# Swapping side chains on a minibinder for hydroxyacylglutathione hydrolase

The target is hydroxyacylglutathione hydrolase from Maricaulis maris.

Target sequence: MSELLIRQFPCLSDNYGFLIHDPDSGETATIDTPDADVILNEADQAGWSITQIWNTHHHFDHAGGNETIQALTGAKVVAPRYDRHRIPGISMEVEDGDVISLGDHKAKVFYTPGHTMGHVCYHMPMDGIAFVGDTLFALGCGRLFEGTPAEMWHSLSRLAALPDETRIYCAHEYTEANARFALSIDPDNHDLQVYAAMVEGERARGEPTVPTTIAAEKAANPFLRPDDPAIRARLGMEHDDDEEVFAEIRRRKDSF

Starting binder: MYNFDLGFTNEELIKDYEYDIEKLTYLLERLIASGDNSPRIKLTISIAISMIKEYKEEVEELRQ

This is the structural model for those sequences.
């Protein structure tokens, strides 16, 4: 089994597009379709033929290029069953626990409601990576458009349980702003201080902060740390449930 | 497009439409700024304008 090749590139104002390619089978998947023209140009530059689309959810900056790419390439659309009436042209509906393939490379589908009710993530355990869309960001998490804090917290808890070394590809370059908020919640966290300084340097050089790792996010991301005593003390929620603390963190970020 | 009944409230539907309007607006501005006058790009611009208008009308209807 050959090594999976990954191209990550900017799309729109703050999205990342991703192409993953298996040289042995010649299969290529685009993870979401934020900008079809950019994605097609990146595939052409790599010499790759797009054969699949893997959608995380229905928002325009994730599924909006589906029809164009499908029409031009014949790519099969893999998308959440929940979104079957919101994402056009679906070839395969997926649910929690389903397994899909790019050649010999396997992805396990995680149903992760919260940002939207249809959201799924793709974990590729043999490749040590996950595509998490808008559920988890570097130092952040997605806004709740359709889901509840309880649903998002459960979804994030499942992602946090992935192996520590898993590289996390999230869909937006929000990390510098997320770091500013994270420091407002957890200012004395040394891991967060180091992470935020690294992000500042990367962004000053025009470098991406994605991918991150599960280990780094568990150490520094306040949305994965509602059980932390220092965070709880700062919020005045020492005796609240983790879910209630998570909901308060999300509420504060929304108004920050 | 989001008018299929999945049990969402009007407020939830409005949030989804407004998010998509924002993303469509950014794409539209990029395409216009590119200066590309090819027939495909001109058609894409026209479609994006039409979608933005349609989505804004859906938001207005949901607000009554």
């Amino acid at each position: 089994m050959s090594e999976l090749l990954i191209r990550q590139f900017p799309c729109l104002s703050d999205n990342y597009g991703f192409l993953i390619h298996d040289p042995d089978s010649g299969e290529t998947a685009t993870i979401d379709t934020p900008d079809a023209d950019v994605i097609l140009n990146e595939a052409d530059q790599a010499g790759w033929s797009i054969t699949q689309i893997w959608n995380t959810h229905h928002h325009f900056d994730h599924a909006g290029g589906n029809e164009t790419i499908q029409a031009l390439t014949g790519a099969k659309v893999v998308a959440p069953r929940y979104d079957r009436h919101r994402i056009p042209g679906i070839s395969m509906e997926v649910e929690d626990g389903d397994v899909i393939s790019l050649g010999d490379h396997k992805a396990k589908v995680f149903y992760t409601p919260g940002h939207t009710m249809g959201h799924v993530c793709y974990h590729m355990p043999m490749d040590g990576i996950a595509f998490v869309g808008d559920t988890l960001f570097a130092l952040g998490c997605g806004r709740l458009f359709e889901g509840t804090p309880a649903e998002m917290w459960h979804s994030l808890s499942r992602l946090a349980a992935l192996p520590d070394e898993t590289r996390i590809y999230c869909a937006h370059e929000y990390t510098e702003a997320n770091a500013r908020f994270a420091l407002s919640i957890d200012p004395d966290n040394h891991d967060l201080q180091v992470y935020a300084a690294m992000v500042e340097g990367e962004r000053a050089r025009g470098e991406p902060t994605v991918p991150t790792t599960i280990a780094a996010e568990k150490a520094a991301n306040p949305f994965l740390r509602p059980d932390d005593p220092a965070i709880r003390a700062r919020l005045g929620m020492e005796h609240d449930d983790d879910e209630e603390v998570f909901a308060e963190i999300r509420r504060r970020k929304d108004s920050f | 497009m989001y008018n299929f009944d999945l049990g969402f409230t009007n407020e939830e539907l409005i949030k989804d439409y407004e998010y998509d309007i924002e993303k469509l607006t950014y794409l539209l501005e990029r395409l216009i700024a590119s200066g590309d006058n090819s027939p495909r790009i001109k058609l894409t611009i026209s479609i994006a304008i039409s979608m933005i208008k349609e989505y804004k009308e859906e938001v207005e209807e949901l607000r009554q």

All structures and outcomes here come from computation, and none was measured in an experiment.

## 1. Binder position 20

Asp20, in the binder's first helix, lies against the target's Phe60 and hydrogen-bonds to its backbone. Were the binder to carry serine in place of Asp20, how would it fare?

Result: Likely far worse than the starting design. No reliable pose emerges. Serine may be too short to reach that backbone.

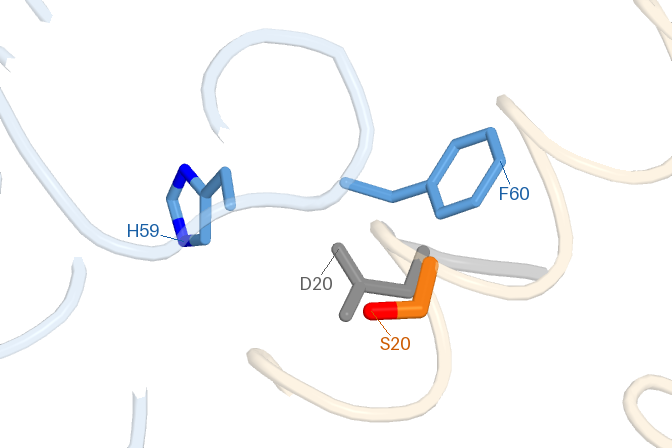
Serine in place of Asp20, overlaid on the earlier pose near target His59 and Phe60, with the old side chain gray, the new one orange and target residues blue. Throughout, dashed lines are the polar contacts of just the one model drawn; the text follows the consensus of the predictions, so the two can differ.

## 2. Binder positions 12 and 26

In the first helix, Glu12 grazes the target's Phe145 and Glu146, while Tyr26 rests on its Leu12 and Ser13. Does glutamine in place of Glu12, with asparagine in place of Tyr26, sacrifice binding strength?

Result: Yes, predicted strength drops, and the pose is uncertain. Losing tyrosine's broad ring could be responsible, but this mutant cannot separate the swaps.

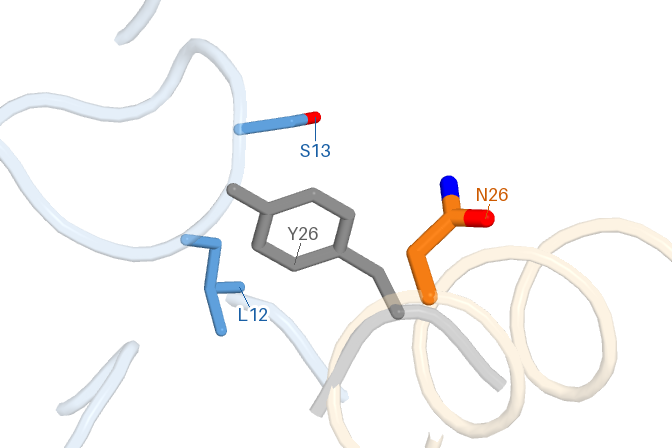
Asparagine in place of Tyr26, beside target Leu12 and Ser13.

## 3. Binder position 8

Phe8, in the binder's opening loop, touches the target's Tyr82, Met117 and Glu146. Does methionine in place of Phe8 compromise binding?

Result: Yes, weaker binding is predicted, with no dependable pose. Methionine is also hydrophobic, but its flexible, unbranched chain may settle poorly here.

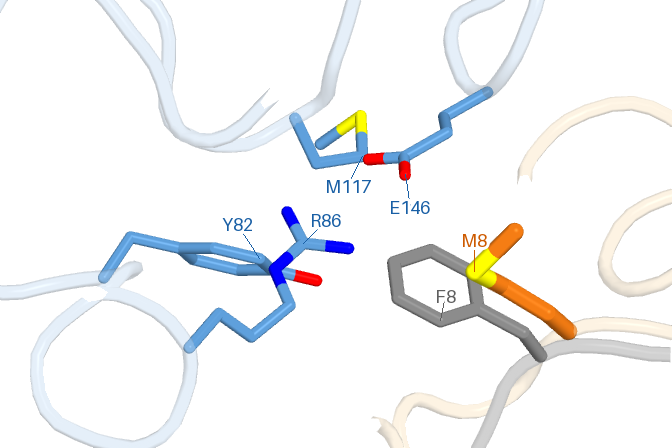
Methionine in place of Phe8, with target Tyr82, Arg86, Met117 and Glu146.

## 4. Binder position 4

Phe4, in the same loop, leans on the target's His85. Suppose the binder had glutamate in place of Phe4. Would that be an upgrade?

Result: No, a predicted downgrade, and the binder cannot be placed with confidence. A charged carboxylate is probably a poor substitute for a flat ring against histidine.

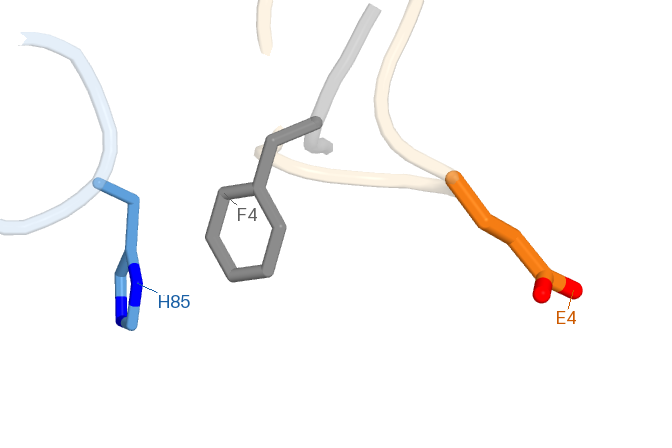
Glutamate in place of Phe4, overlaid on the earlier pose beside target His85.

## 5. Binder position 2

Tyr2, near the loop's tip, contacts the target's His58. Does phenylalanine in place of Tyr2 damage binding?

Result: It does; predicted binding suffers and the pose is unresolved. Only a hydroxyl is removed, and it had no evident hydrogen bond to the target, so the contacts leave this unexplained.

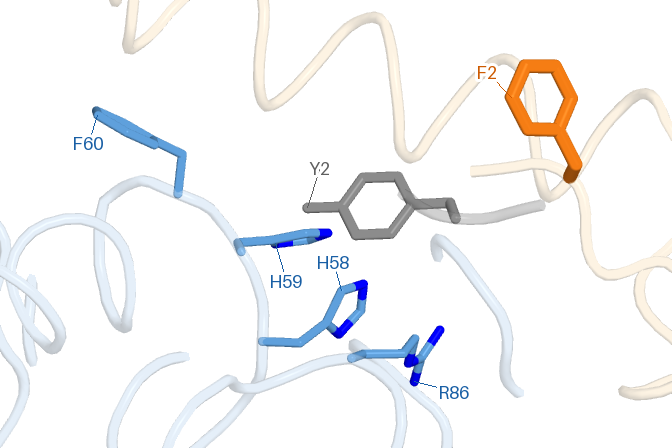
Phenylalanine in place of Tyr2, overlaid on the earlier pose near target His58, His59, Phe60 and Arg86.

## 6. Binder position 8

The running best is still the starting design, with Phe8 against target Tyr82, Met117 and Glu146. Might a mutant with leucine in place of Phe8 bind more poorly?

Result: No; it should bind far better, and it becomes the running best. Leu8 touches only Glu146, but binder Leu6 gains a backbone hydrogen bond to target Tyr82, and binder Glu12 settles against Glu146. A compact, branched side chain may let the loop seat better than phenylalanine or methionine does.

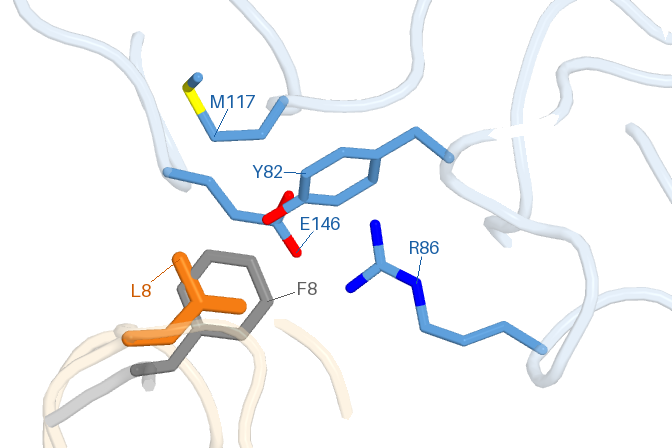
Leucine in place of Phe8, with target Tyr82, Arg86, Met117 and Glu146.

## 7. Binder position 20

With Leu8 present, Asp20 touches target His59 and Phe60 and still bonds to the Phe60 backbone. How would serine in place of Asp20 fare now?

Result: Likely far worse than the running best, again without a trustworthy pose. The altered loop apparently cannot make up for losing this anchor.

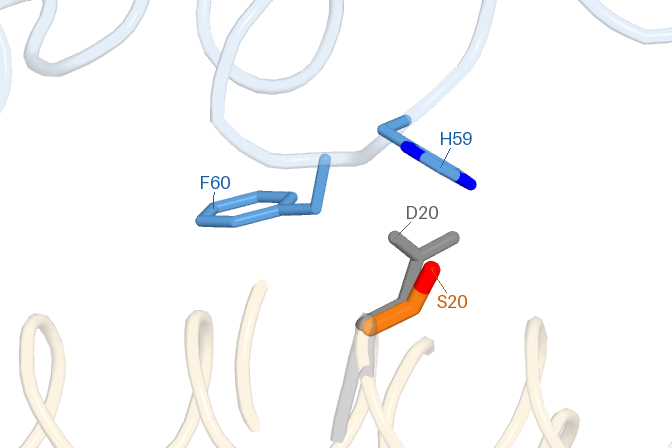
Serine in place of Asp20, overlaid on the earlier pose near target His59 and Phe60.

## 8. Binder position 12

Glu12 now sits against the target's Glu146. Does glutamine in place of Glu12, on its own, sacrifice strength?

Result: No, predicted strength improves, and Gln12 joins the running best. It hydrogen-bonds to the backbone of Glu146. The amide probably helps by removing repulsion between two acids and supplying a donor. This points to the Tyr26 swap as the problem in mutant 2, though that mutant also lacked Leu8.

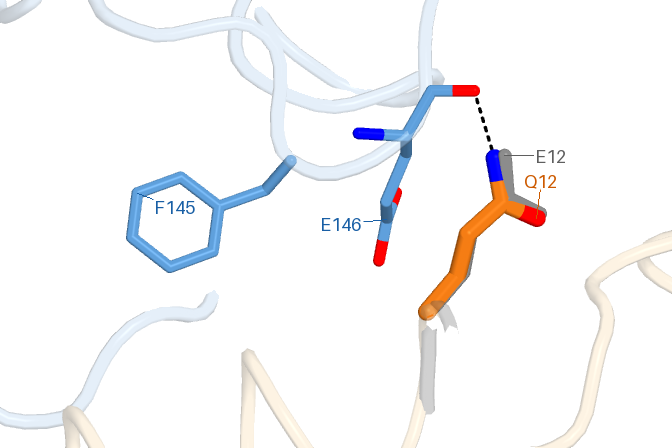
Glutamine in place of Glu12, beside target Phe145 and Glu146.

## 9. Binder position 6

Leu6, in the loop, nestles against target Tyr82 and Arg86, and its backbone hydrogen-bonds to Tyr82. Does lysine in place of Leu6 compromise binding?

Result: No, it is predicted to roughly match the running best, which keeps Leu6. Lys6 only brushes Tyr82 and Met117, and binder Asp16 loses its salt bridge to target Arg86. The contacts do not explain why these losses cost so little.

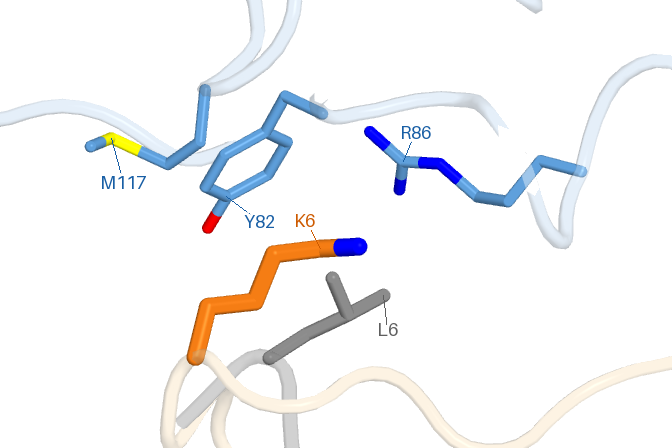
Lysine in place of Leu6, with target Tyr82, Arg86 and Met117.

## 10. Binder positions 16 and 17

Asp16, in the first helix, hydrogen-bonds to target His59 and forms a salt bridge with Arg86, while lying against the like-charged Glu146. Binder Tyr17 makes no lasting target contact. Would serine in place of Asp16, with aspartate in place of Tyr17, be an upgrade?

Result: No, a large predicted downgrade. Ser16 hydrogen-bonds to His59 and Glu146, and Asp17 stays off the target. Binder Leu8 reaches target Met117, and binder Lys15 bonds to the backbone of target Leu144. The lost salt bridge may matter, but mutant 9 tolerated that loss, so the swap at 17 could contribute.

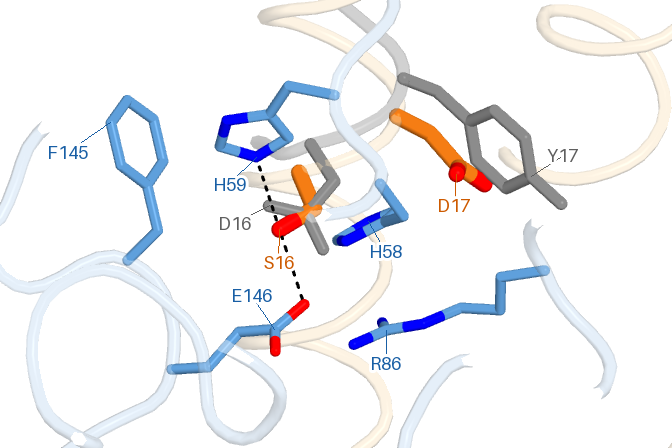
Serine in place of Asp16 and aspartate in place of Tyr17, with target His58, His59, Arg86, Phe145 and Glu146.

## 11. Binder positions 16 and 48

Asp16 links target His59 and Arg86, while Ala48, in the second helix, has no stable target contact. Does serine in place of Asp16, with isoleucine in place of Ala48, damage binding?

Result: It does; predicted binding suffers badly, and no convincing pose appears. Ser16 is shared with the previous mutant, making it a suspect, although bulky isoleucine might also disturb the binder's fold.

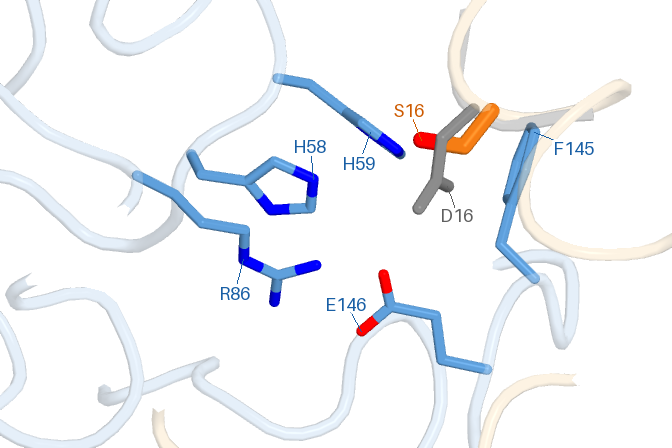
Serine in place of Asp16, overlaid on the earlier pose near target His58, His59, Arg86, Phe145 and Glu146.

## 12. Binder positions 2 and 20

Tyr2 no longer touches the target consistently, while Asp20 holds target His59 and Phe60. Might lysine in place of Tyr2, with serine in place of Asp20, weaken binding?

Result: Yes, far poorer binding is expected, with the pose in doubt. Ser20 alone did as much in earlier designs, so little can be inferred about Lys2.

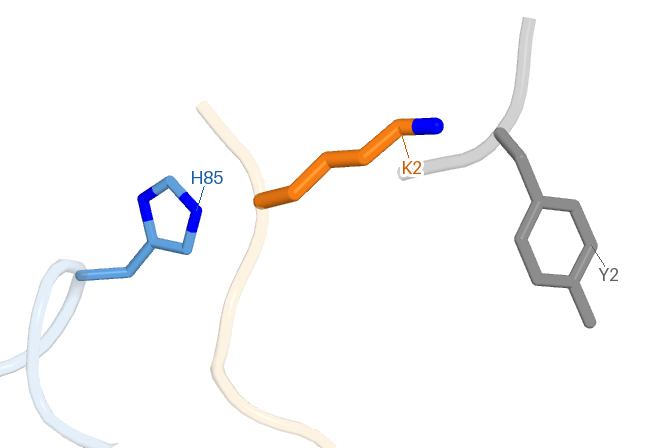
Lysine in place of Tyr2, overlaid on the earlier pose near target His85.

## 13. Binder positions 18 and 24

In the first helix, Glu18 has no regular target contact and Leu24 rests on target Phe60. How would the binder fare with glutamine in place of Glu18 and alanine in place of Leu24?

Result: Likely better than the running best, so both swaps are kept. Gln18 stays off the target, and Ala24 still touches Phe60. In the second helix, binder Arg40 gains a hydrogen bond to target Asn41 and binder Leu43 meets target Thr68, while binder Lys23 loses its salt bridge to target Asp14. The smaller alanine may let that helix approach, but neither swap is tested alone.

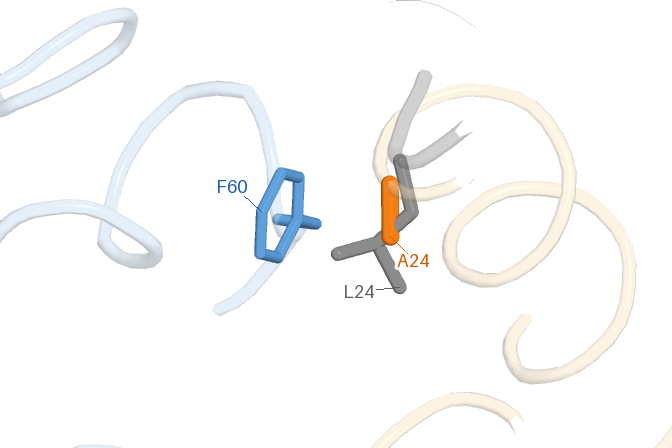
Alanine in place of Leu24, beside target Phe60.

## 14. Binder position 19

Tyr19, in the first helix, fits against target His59, Asp61 and Phe145 and hydrogen-bonds to Asp61. Does leucine in place of Tyr19 sacrifice strength?

Result: Yes, a great deal is predicted to be lost. Leu19 keeps only Phe145, although binder Asp16 gains a hydrogen bond to target His58. The site seems to need tyrosine's reach and hydroxyl.

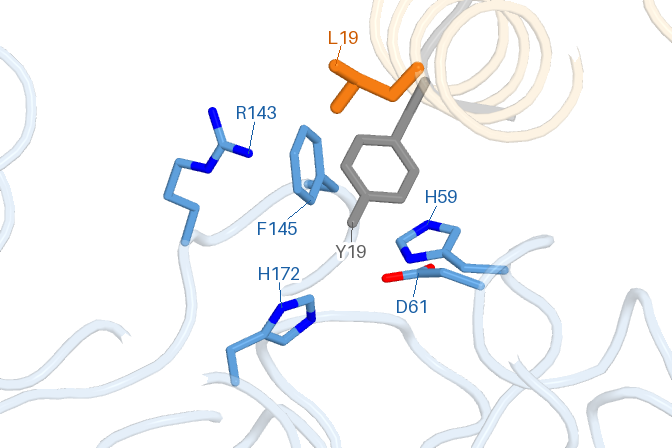
Leucine in place of Tyr19, with target His59, Asp61, Arg143, Phe145 and His172.

## 15. Binder position 40

Binder Arg40 forms a salt bridge with target Asp37, hydrogen-bonds to Asn41 and lies along the target's Leu40 and Leu72. Does lysine in place of Arg40 compromise binding?

Result: Yes, severely, according to the prediction. Lys40 pairs with target Asp35 and Asp37 and touches Leu12, but leaves Asn41, Leu40 and Leu72. Binder Tyr2 also picks up target Arg86. Charge alone seems insufficient: arginine's flat guanidinium can pack and donate hydrogen bonds in several directions.

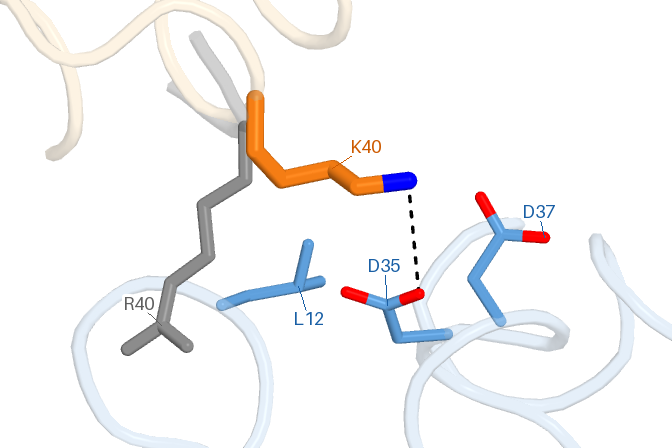
Lysine in place of Arg40, with the old binder overlaid on the new pose near target Leu12, Asp35 and Asp37.

## 16. Binder position 15

Lys15, in the first helix, leans on target Phe145. Would aspartate in place of Lys15 be an upgrade?

Result: No, more of a wash in the prediction, and Lys15 stays. Asp15 touches Phe145 too, suggesting that this contact depends little on charge.

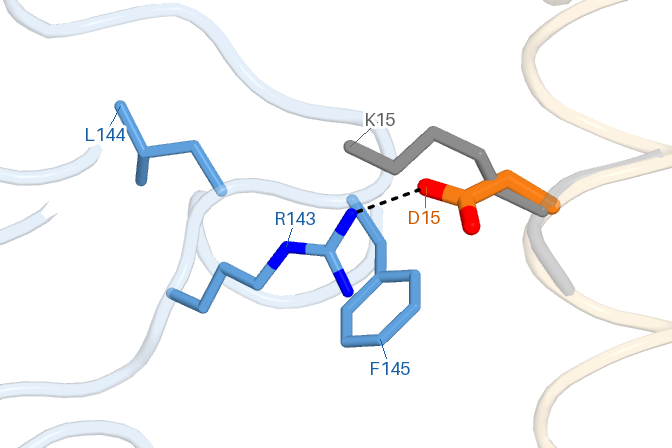
Aspartate in place of Lys15, with target Arg143, Leu144 and Phe145.

## 17. Binder position 4

Phe4 still rests on target His85. Does tyrosine in place of Phe4 damage binding?

Result: It doesn't; predicted binding is stable, and the running best keeps Phe4. Tyr4 holds the His85 contact, and binder Tyr2 meets target Arg86. Set beside the glutamate mutant, this suggests that the ring is what counts.

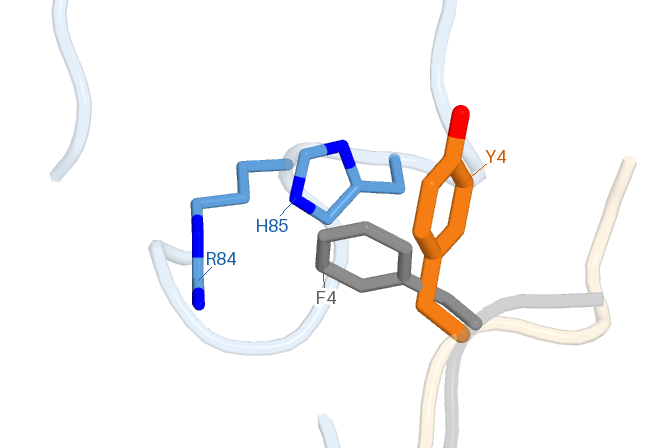
Tyrosine in place of Phe4, beside target Arg84 and His85.

## 18. Binder positions 16 and 41

Asp16 engages target His59, Arg86 and Glu146, and Ile41, in the second helix, touches target Asp37. Might leucine in place of Asp16, with threonine in place of Ile41, weaken binding?

Result: Yes, much poorer binding is expected. Leu16 rests on target Phe145 and Glu146 without polar bonds, while Thr41 hydrogen-bonds to Asp37. Binder Leu6 trades Arg86 and its Tyr82 bond for Met117 and Glu146. Binder Gln12 loses its hydrogen bond, though Lys23 regains its salt bridge to target Asp14. Removing Asp16 plausibly unsettles the region, but Thr41 cannot be excluded.

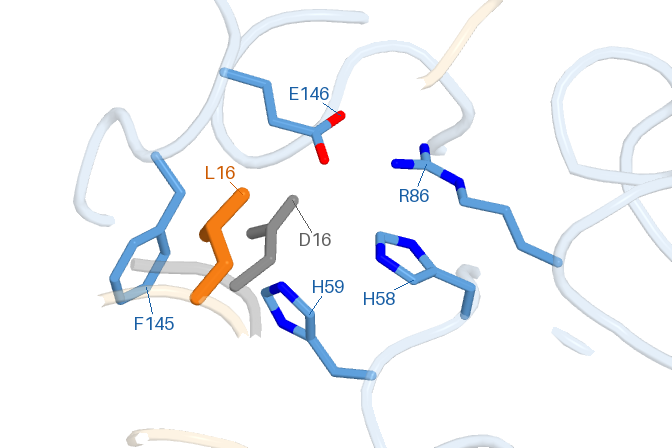
Leucine in place of Asp16, with target His58, His59, Arg86, Phe145 and Glu146.

## The best design and what the target wants

The best design is mutant 13, carrying Leu8, Gln12, Gln18 and Ala24. It is predicted to bind far better than the start, with a confidently modelled interface.

Final binder: MYNFDLGLTNEQLIKDYQYDIEKATYLLERLIASGDNSPRIKLTISIAISMIKEYKEEVEELRQ

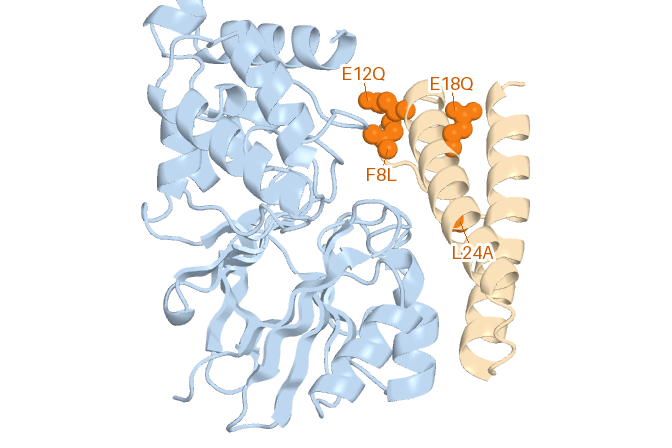
The final complex, with the target pale blue, the binder pale orange and side chains that differ from the start as orange spheres.

The predictions favor a first helix anchored on the target's His59, Phe60 and Asp61, with binder Tyr19 bonding to Asp61 and Asp20 to the Phe60 backbone. They also favor Asp16 between target His59 and Arg86, and Tyr26 over target Leu12 and Ser13, though both were changed only in paired swaps. Ala24 suffices against Phe60 and comes out ahead when combined with Gln18.

Near target Glu146, the preference is for compact leucine at binder position 8 and a neutral amide at 12. Position 4 suits an aromatic ring against target His85, and position 40 suits arginine spanning the target's Asp37, Leu40, Asn41 and Leu72. Positions 6 and 15 appear more tolerant.

The predictions argue against serine at 20, leucine at 19, lysine at 40, glutamate at 4, methionine at 8, phenylalanine at 2 and, less certainly, removing the acid at 16.